Single-residue edits to a nanobody designed against an actinomycete helix-turn-helix regulator

The target was a helix-turn-helix transcriptional regulator from Actinomycetes, possibly one domain of the full protein.

Target sequence: MTLMDTMTRPTLTRRERVVLARLDEEVTLEEIARELYVTRNTVKSQVRSVYRKLGISSRAEAVRAAKGLDLR

Starting nanobody, numbered sequentially along the chain: QVQLQESGGGLVQAGGSLRLSCAASGSIGIIFSMGWYRQAPGKQRELVAAIYGKDVILYANSVKGRFTISRDNAANTVYLQMNSLKPEDTAVYYCNVRLIDLGYRIYQYWGQGTQVTVSS

Here is the predicted structure of the unmutated complex.
């Protein structure tokens, strides 16, 4: 059922991919926000959304996921 | 649709070894991660090991040095070699596969689970 499957499946947005690509084990959300010219709250919201969409719960998983997706 | 088939579980004495496998079949797209989670009675499901992309691996701290995850890309199969097993490793082990398409939609699949029981 491709239509129903498409409507319920999460999609990583461009901004989410950009934020995910910047995550590493030691970077702060404030550092990412400065690099991207957005607020820390914006970055925090994007990170929360990425975790939900990928079904992950740790920074270590997120860092590996970014590498596996070959994001810039 | 993707179906996952886990195998290789069972009963083993402490100190022993088991090898789990999980074969993915069906309409296989681009696999961005394959791995293993486990759930013991009364506990939350936890990550054991996963491979992201080609070769980026994460292990739970409790299994590092004892478990090894590997993949056969041609067969869309992931393996977990479990050595030096302890009673604390007793759990149902679930295969997990995440796919991504060109539109960056995420598809997640779980196996039915395979029991691993480690006796003292």
């Amino acid at each position: 059922m491709t239509l129903m499957d498409t409507m319920t499946r999460p999609t990583l947005t461009r901004r989410e991919r950009v934020v995910l690509a910047r995550l590493d084990e030691e970077v702060t959300l404030e550092e990412i926000a400065r690099e991207l010219y957005v607020t820390r709250n914006t970055v925090k919201s994007q990170v929360r959304s990425v975790y939900r969409k990928l079904g992950i719960s740790s920074r270590a998983e997120a860092v590996r996921a970014a590498k596996g997706l070959d994001l810039r | 649709q993707v179906q996952l088939q886990e195998s290789g579980g069972g009963l083993v004495q402490a100190g022993g070894s088991l090898r789990l496998s999980c074969a993915a079949s069906g309409s296989i797209g681009i696999i961005f991660s394959m791995g293993w989670y486990r759930q013991a009675p009364g506990k939350q499901r936890e990550l054991v090991a996963a491979i992201y992309g080609k070769d980026v691996i994460l292990y739970a701290n409790s299994v590092k040095g004892r478990f090894t995850i590997s993949r056969d890309n041609a067969a869309n199969t992931v393996y977990l070699q479990m050595n030096s097993l302890k009673p604390e490793d007793t759990a149902v082990y679930y295969c997990n596969v995440r796919l991504i398409d060109l539109g960056y939609r995420i598809y997640q699949y779980w196996g039915q689970g395979t029991q691993v029981t480690v006796s003292s």

None of these binders was made or assayed, and all structures and binding effects are predictions.

The first design carried L58->F in the binder's CDR2, where leucine lay against target A60, E61 and R64. It was a poorer predicted binder than the starting sequence, which remained the current lead. No reliable binding geometry emerged, but a rigid ring may fit this stretch of helix less readily than leucine does.

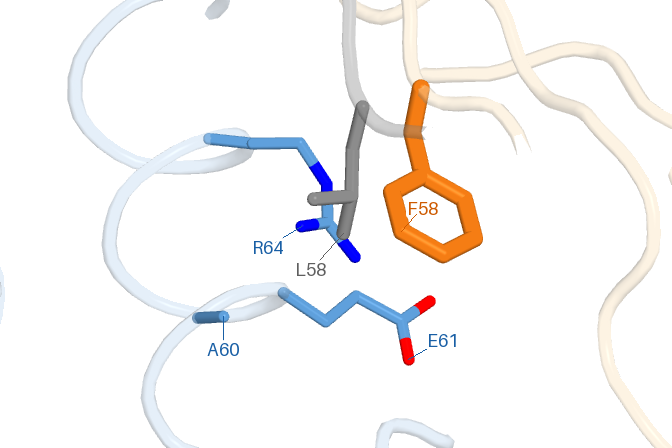
L58->F beside target A60, E61 and R64, with the old side chain in gray, the new one in orange and target residues in blue. Dashes in these pictures mark polar contacts in a single prediction; some don't hold up in repeat predictions, and the text doesn't count them.

Binder V56, also in CDR2, rested on target R64 and K67. The edit V56->F was expected to reduce affinity sharply and was dropped. The variant could not be placed on the target with confidence, perhaps because there is too little room for a ring beside these long side chains.

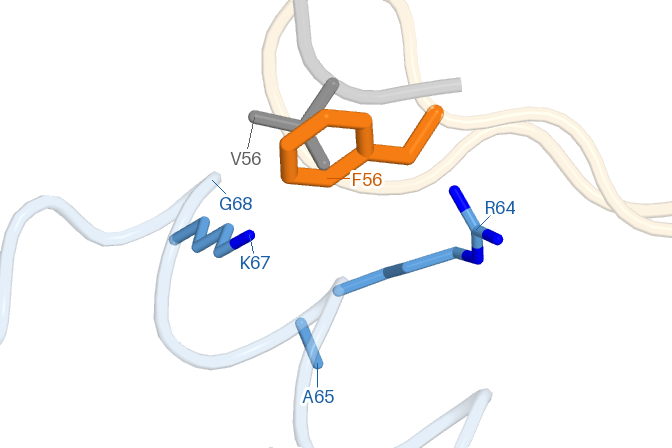
V56->F with target R64, A65, K67 and G68.

G53->P changed a CDR2 glycine that only grazed target G68. This design scored below the current lead, and its binding mode was uncertain. Proline restricts the backbone and may have disfavored a loop shape that glycine allows.

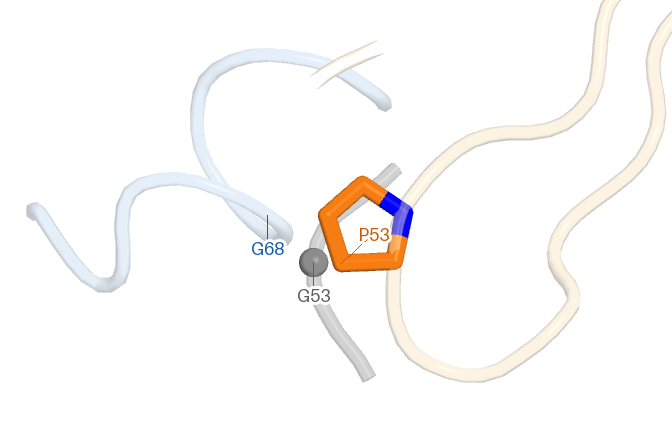
G53->P next to target G68.

In CDR1, I30->R replaced an isoleucine with no consistent target contact. The edit was predicted to boost binding, and the design became the current lead. R30 formed a hydrogen bond to the backbone of target L69, while binder R98 gained contact with target L54. The long, polar arginine apparently reached a partner that isoleucine could not use, and the neighboring target D70 may also have favored its charge.

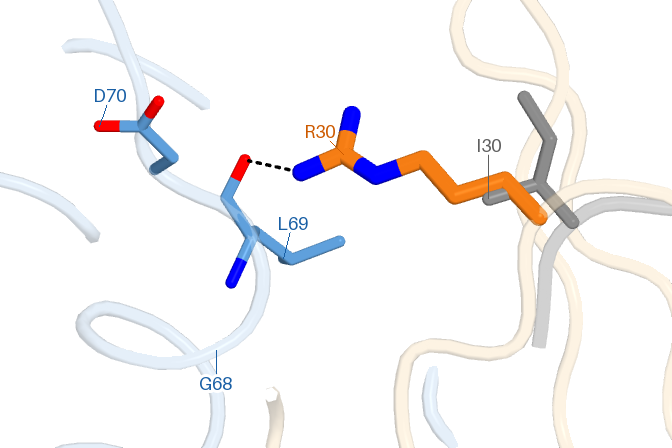
I30->R with target G68, L69 and D70.

The next edit, R105->L, altered a CDR3 arginine that lay along target R9. It was computed to be strongly unfavorable and was not kept. No dependable complex was obtained. Leucine may be too short or too greasy for this polar setting, although one contact hardly explains so large an effect.

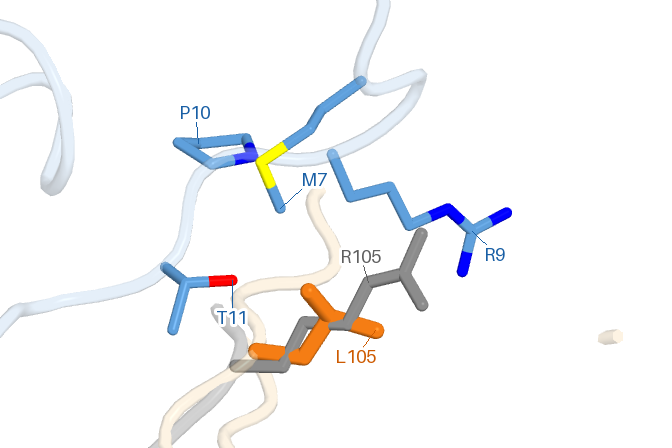
R105->L near target M7, R9, P10 and T11.

Binder I106 in CDR3 made a backbone-to-backbone hydrogen bond with target P10 and nestled against target L12 and L54. With I106->V, predicted binding was essentially unchanged, so isoleucine stayed. Valine kept the hydrogen bond and the L54 contact but no longer reached L12, suggesting that isoleucine's extra carbon added little.

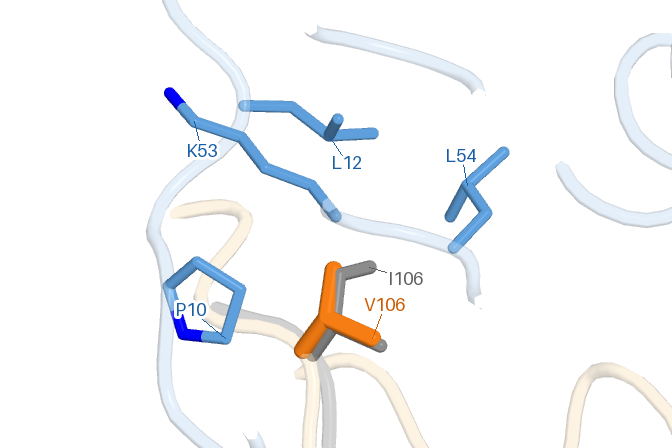
I106->V among target P10, L12, K53 and L54.

Y104->G removed a CDR3 side chain that leaned on target R17, at a position whose backbone hydrogen-bonded to that of target L12. The result was a much poorer predicted binder and was discarded. Its position on the target was unresolved. Losing the ring probably cost packing, and a more flexible backbone may have weakened the pairing with L12.

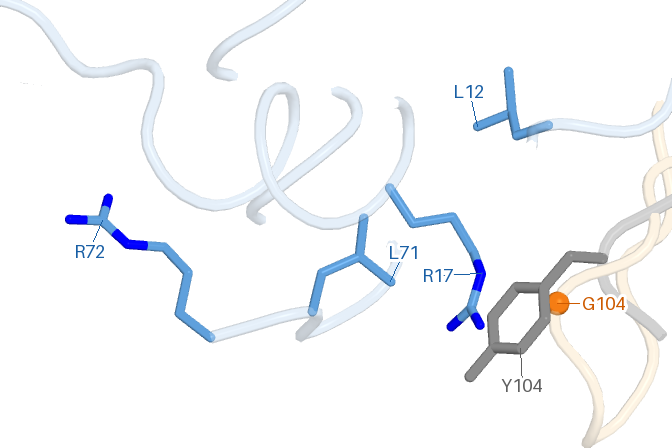
Y104->G with target L12, R17, L71 and R72.

At the same position, Y104->F took only the hydroxyl from the ring lying on target R17. This design scored about level with the current lead, which was retained. Both the backbone bond to target L12 and the R17 contact persisted, implying that the ring mattered more than its hydroxyl.

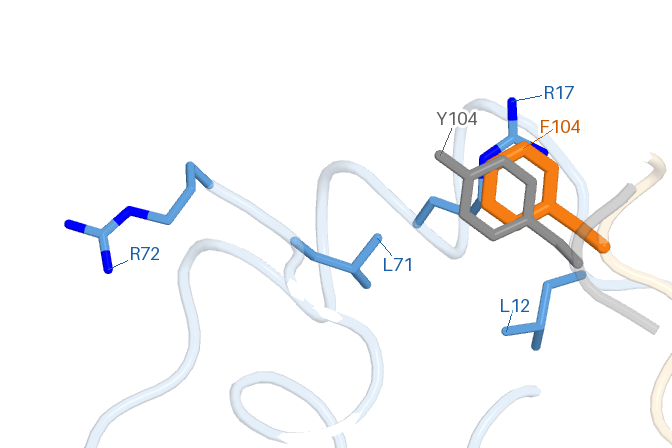
Y104->F with target L12, R17, L71 and R72.

L58->D put an acid in place of the CDR2 leucine touching target A60, E61 and R64. It was predicted to diminish binding greatly and was rejected. The model gave no trustworthy arrangement of the two chains. Aspartate offers little nonpolar surface and might be repelled by E61. Taken with the phenylalanine result, this suggested a preference for a medium-sized aliphatic residue.

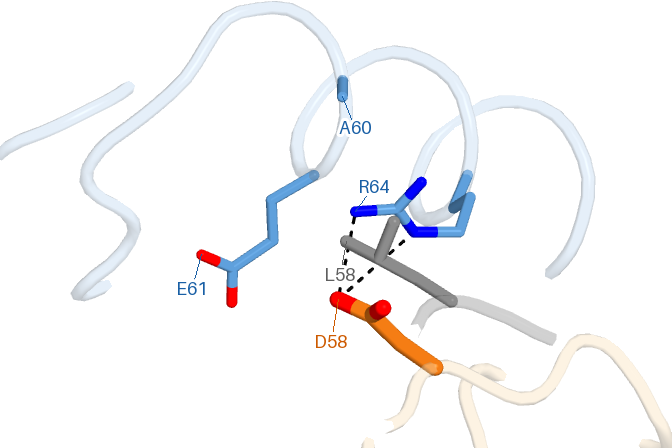
L58->D beside target A60, E61 and R64.

I106->L substituted an isomer for the isoleucine that contacted target P10, L12 and L54. The design scored far below the current lead and was set aside, with no well-defined bound structure. Because valine had been tolerated, shape probably counted for more than volume. Isoleucine and valine both branch at the beta carbon, which favors an extended backbone suited to pairing with P10, whereas leucine branches farther out.

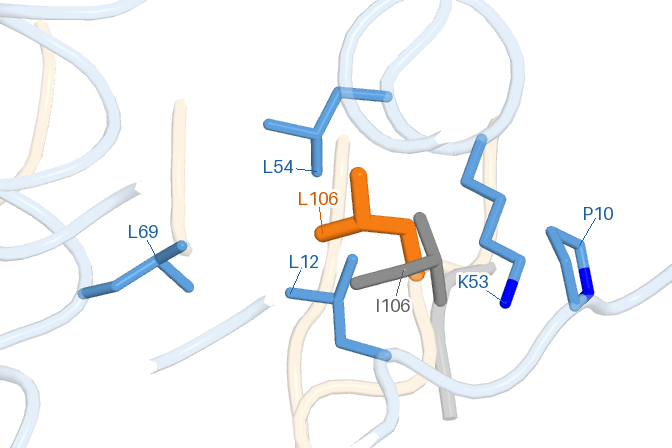
I106->L, laid onto the earlier design's pose, with target P10, L12, K53, L54 and L69.

Y104->D exchanged the ring on target R17 for a short acidic side chain, at the residue backbone-paired with target L12. A large reduction in affinity was expected, and tyrosine was kept. The variant had no convincing docked position. Any attraction to R17 seemingly could not make up for the missing aromatic surface.

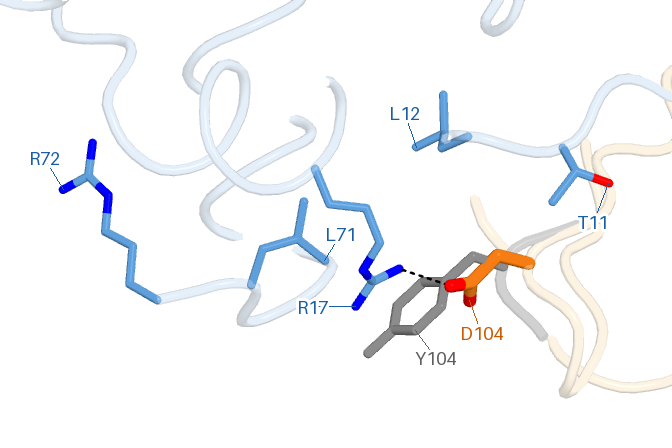
Y104->D with target T11, L12, R17, L71 and R72.

Binder Y52 in CDR2 covered target R64 and A65. Y52->F gave a better predicted binder and was carried forward with R30 as the current lead. Phenylalanine touched the same two residues, while a hydrogen bond from the binder's I57 backbone to target R64 and the contact of binder R98 with target L54 were lost. These changes do not account for the gain, though the site may favor a ring with no hydroxyl to desolvate.

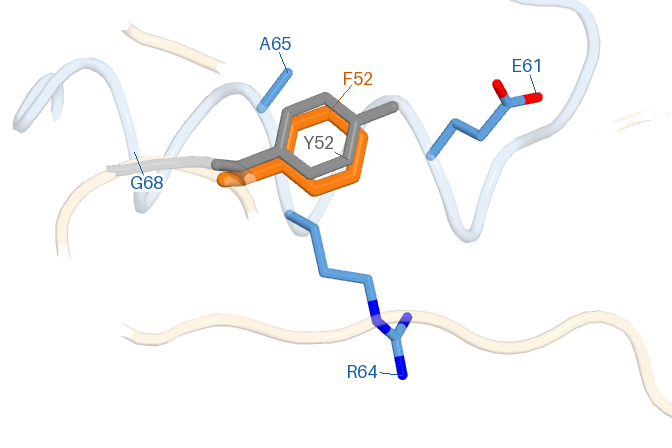
Y52->F with target E61, R64, A65 and G68.

I106->A cut the side chain between target L12 and L54 back to a methyl group. This edit was computed to be highly unfavorable and was not adopted. The backbone bond to target P10 survived, but both leucine contacts disappeared. Elsewhere, binder F52 gained contact with target E61, and binder I57 regained its bond to target R64. Backbone pairing thus seemed insufficient without a branched side chain reaching L54.

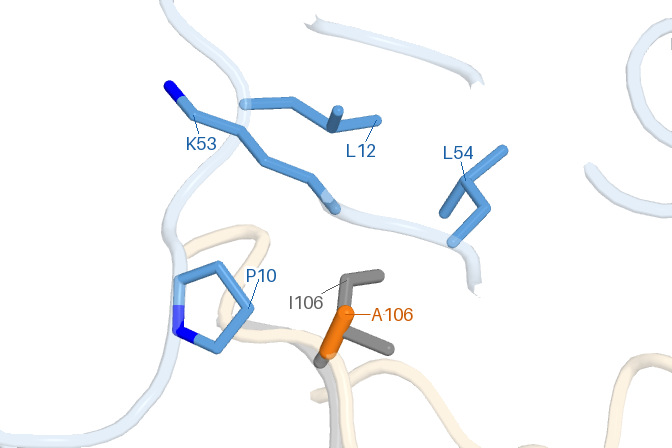
I106->A among target P10, L12, K53 and L54.

In CDR1, F32->Y added a hydroxyl to the ring seated on target L54 and L69. The edit was expected to reduce affinity, so phenylalanine remained. Y32 kept both contacts and formed a hydrogen bond to the L54 backbone. Binder R30 also touched target L69 and bonded to its backbone, and binder F52 reached target E61. The added contacts leave the decline unexplained, but burying a polar group among leucines may have cost more than its hydrogen bond returned.

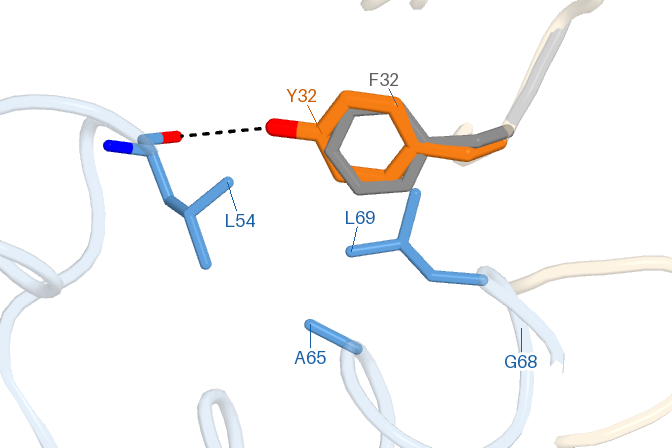
F32->Y with target L54, A65, G68 and L69.

F52->I replaced the CDR2 ring over target R64 and A65 with a branched aliphatic group. Predicted binding diminished markedly, and the current lead stood. How this variant would sit on the target was unclear. Since tyrosine and phenylalanine both served better, the position probably needs a flat aromatic face as well as hydrophobicity.

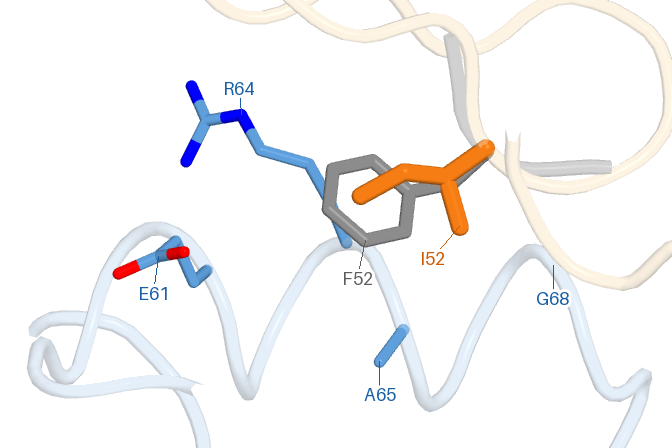
F52->I, laid onto the earlier design's pose, with target E61, R64, A65 and G68.

Y104->W enlarged the CDR3 ring that rested on target R17 beside the backbone pairing with target L12. It was expected to enhance affinity and joined R30 and F52 in the current lead. Tryptophan preserved both interactions and also packed against target L12, L69 and L71. The indole likely covered a leucine patch beyond the reach of tyrosine or phenylalanine, consistent with the poor showing of glycine and aspartate.

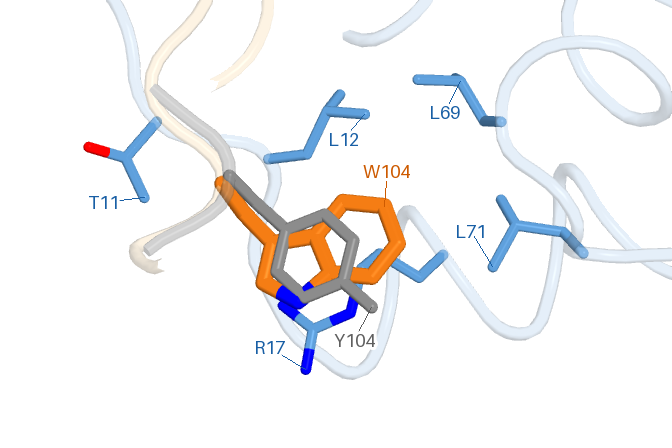
Y104->W with target T11, L12, R17, L69 and L71.

R98->K changed the CDR3 arginine that hydrogen-bonded to the backbone of target L54 and G55. The edit was computed to be roughly neutral, and arginine was retained. Lysine lay against both residues without those bonds, and binder F52 gained contact with target E61. A long basic side chain appeared to suffice, with the particular hydrogen bonds being replaceable.

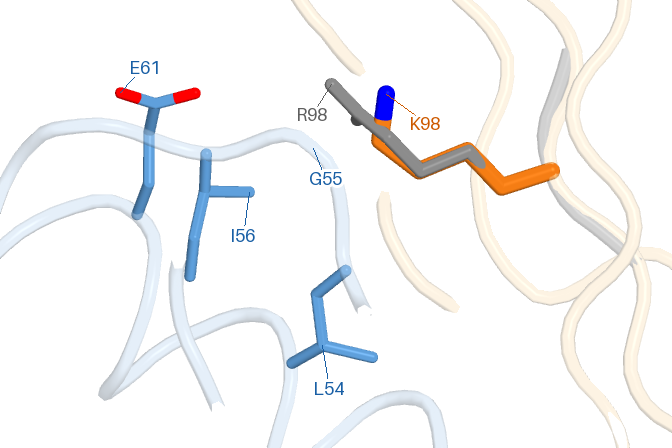
R98->K with target L54, G55, I56 and E61.

The best design overall was I30->R/Y52->F/Y104->W. It was a far better predicted binder than the starting nanobody, and its interface was modelled with confidence.

Final sequence: QVQLQESGGGLVQAGGSLRLSCAASGSIGRIFSMGWYRQAPGKQRELVAAIFGKDVILYANSVKGRFTISRDNAANTVYLQMNSLKPEDTAVYYCNVRLIDLGWRIYQYWGQGTQVTVSS

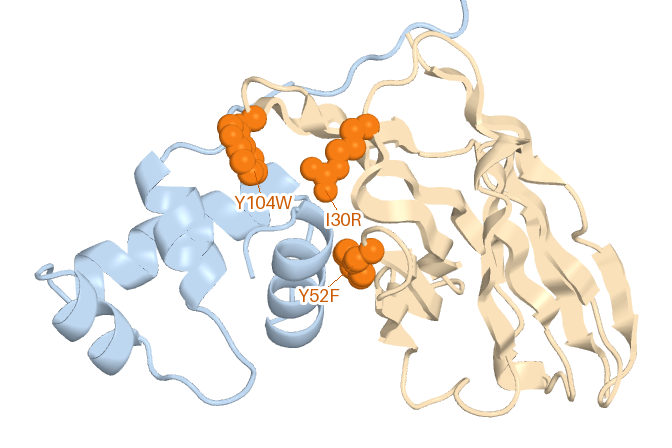
The final complex, with the target in pale blue, the binder in pale orange and the side chains that differ from the start as orange spheres.

Taken together, the predictions favored a CDR3 that paired its backbone with target P10 and L12 while covering the nearby leucines. Binder position 104 needed an aromatic residue, preferably tryptophan, and position 106 a beta-branched isoleucine or valine. Position 105 favored arginine over leucine, and position 98 accepted arginine or lysine. In CDR1, F32 suited target L54 and L69, and arginine was preferred at position 30, where in the final model it bonded to the backbone of target G68 and formed a salt bridge with target D70. Along the target helix bearing A60 to K67, the favored binder residues were F52, a flexible G53 and the modestly sized aliphatics V56 and L58. Binder Y37 and L47 met target E61, and binder Y107 and Y109 met target R9 and M7, but none of these was varied.

The predictions argued against rings at binder positions 56 and 58, aspartate at 58 or 104, proline at 53, removal of the ring at 52 or 104, and leucine or alanine at 106. At positions 32 and 52, they favored a plain phenyl ring over a hydroxylated one, even where the hydroxyl found a hydrogen-bond partner.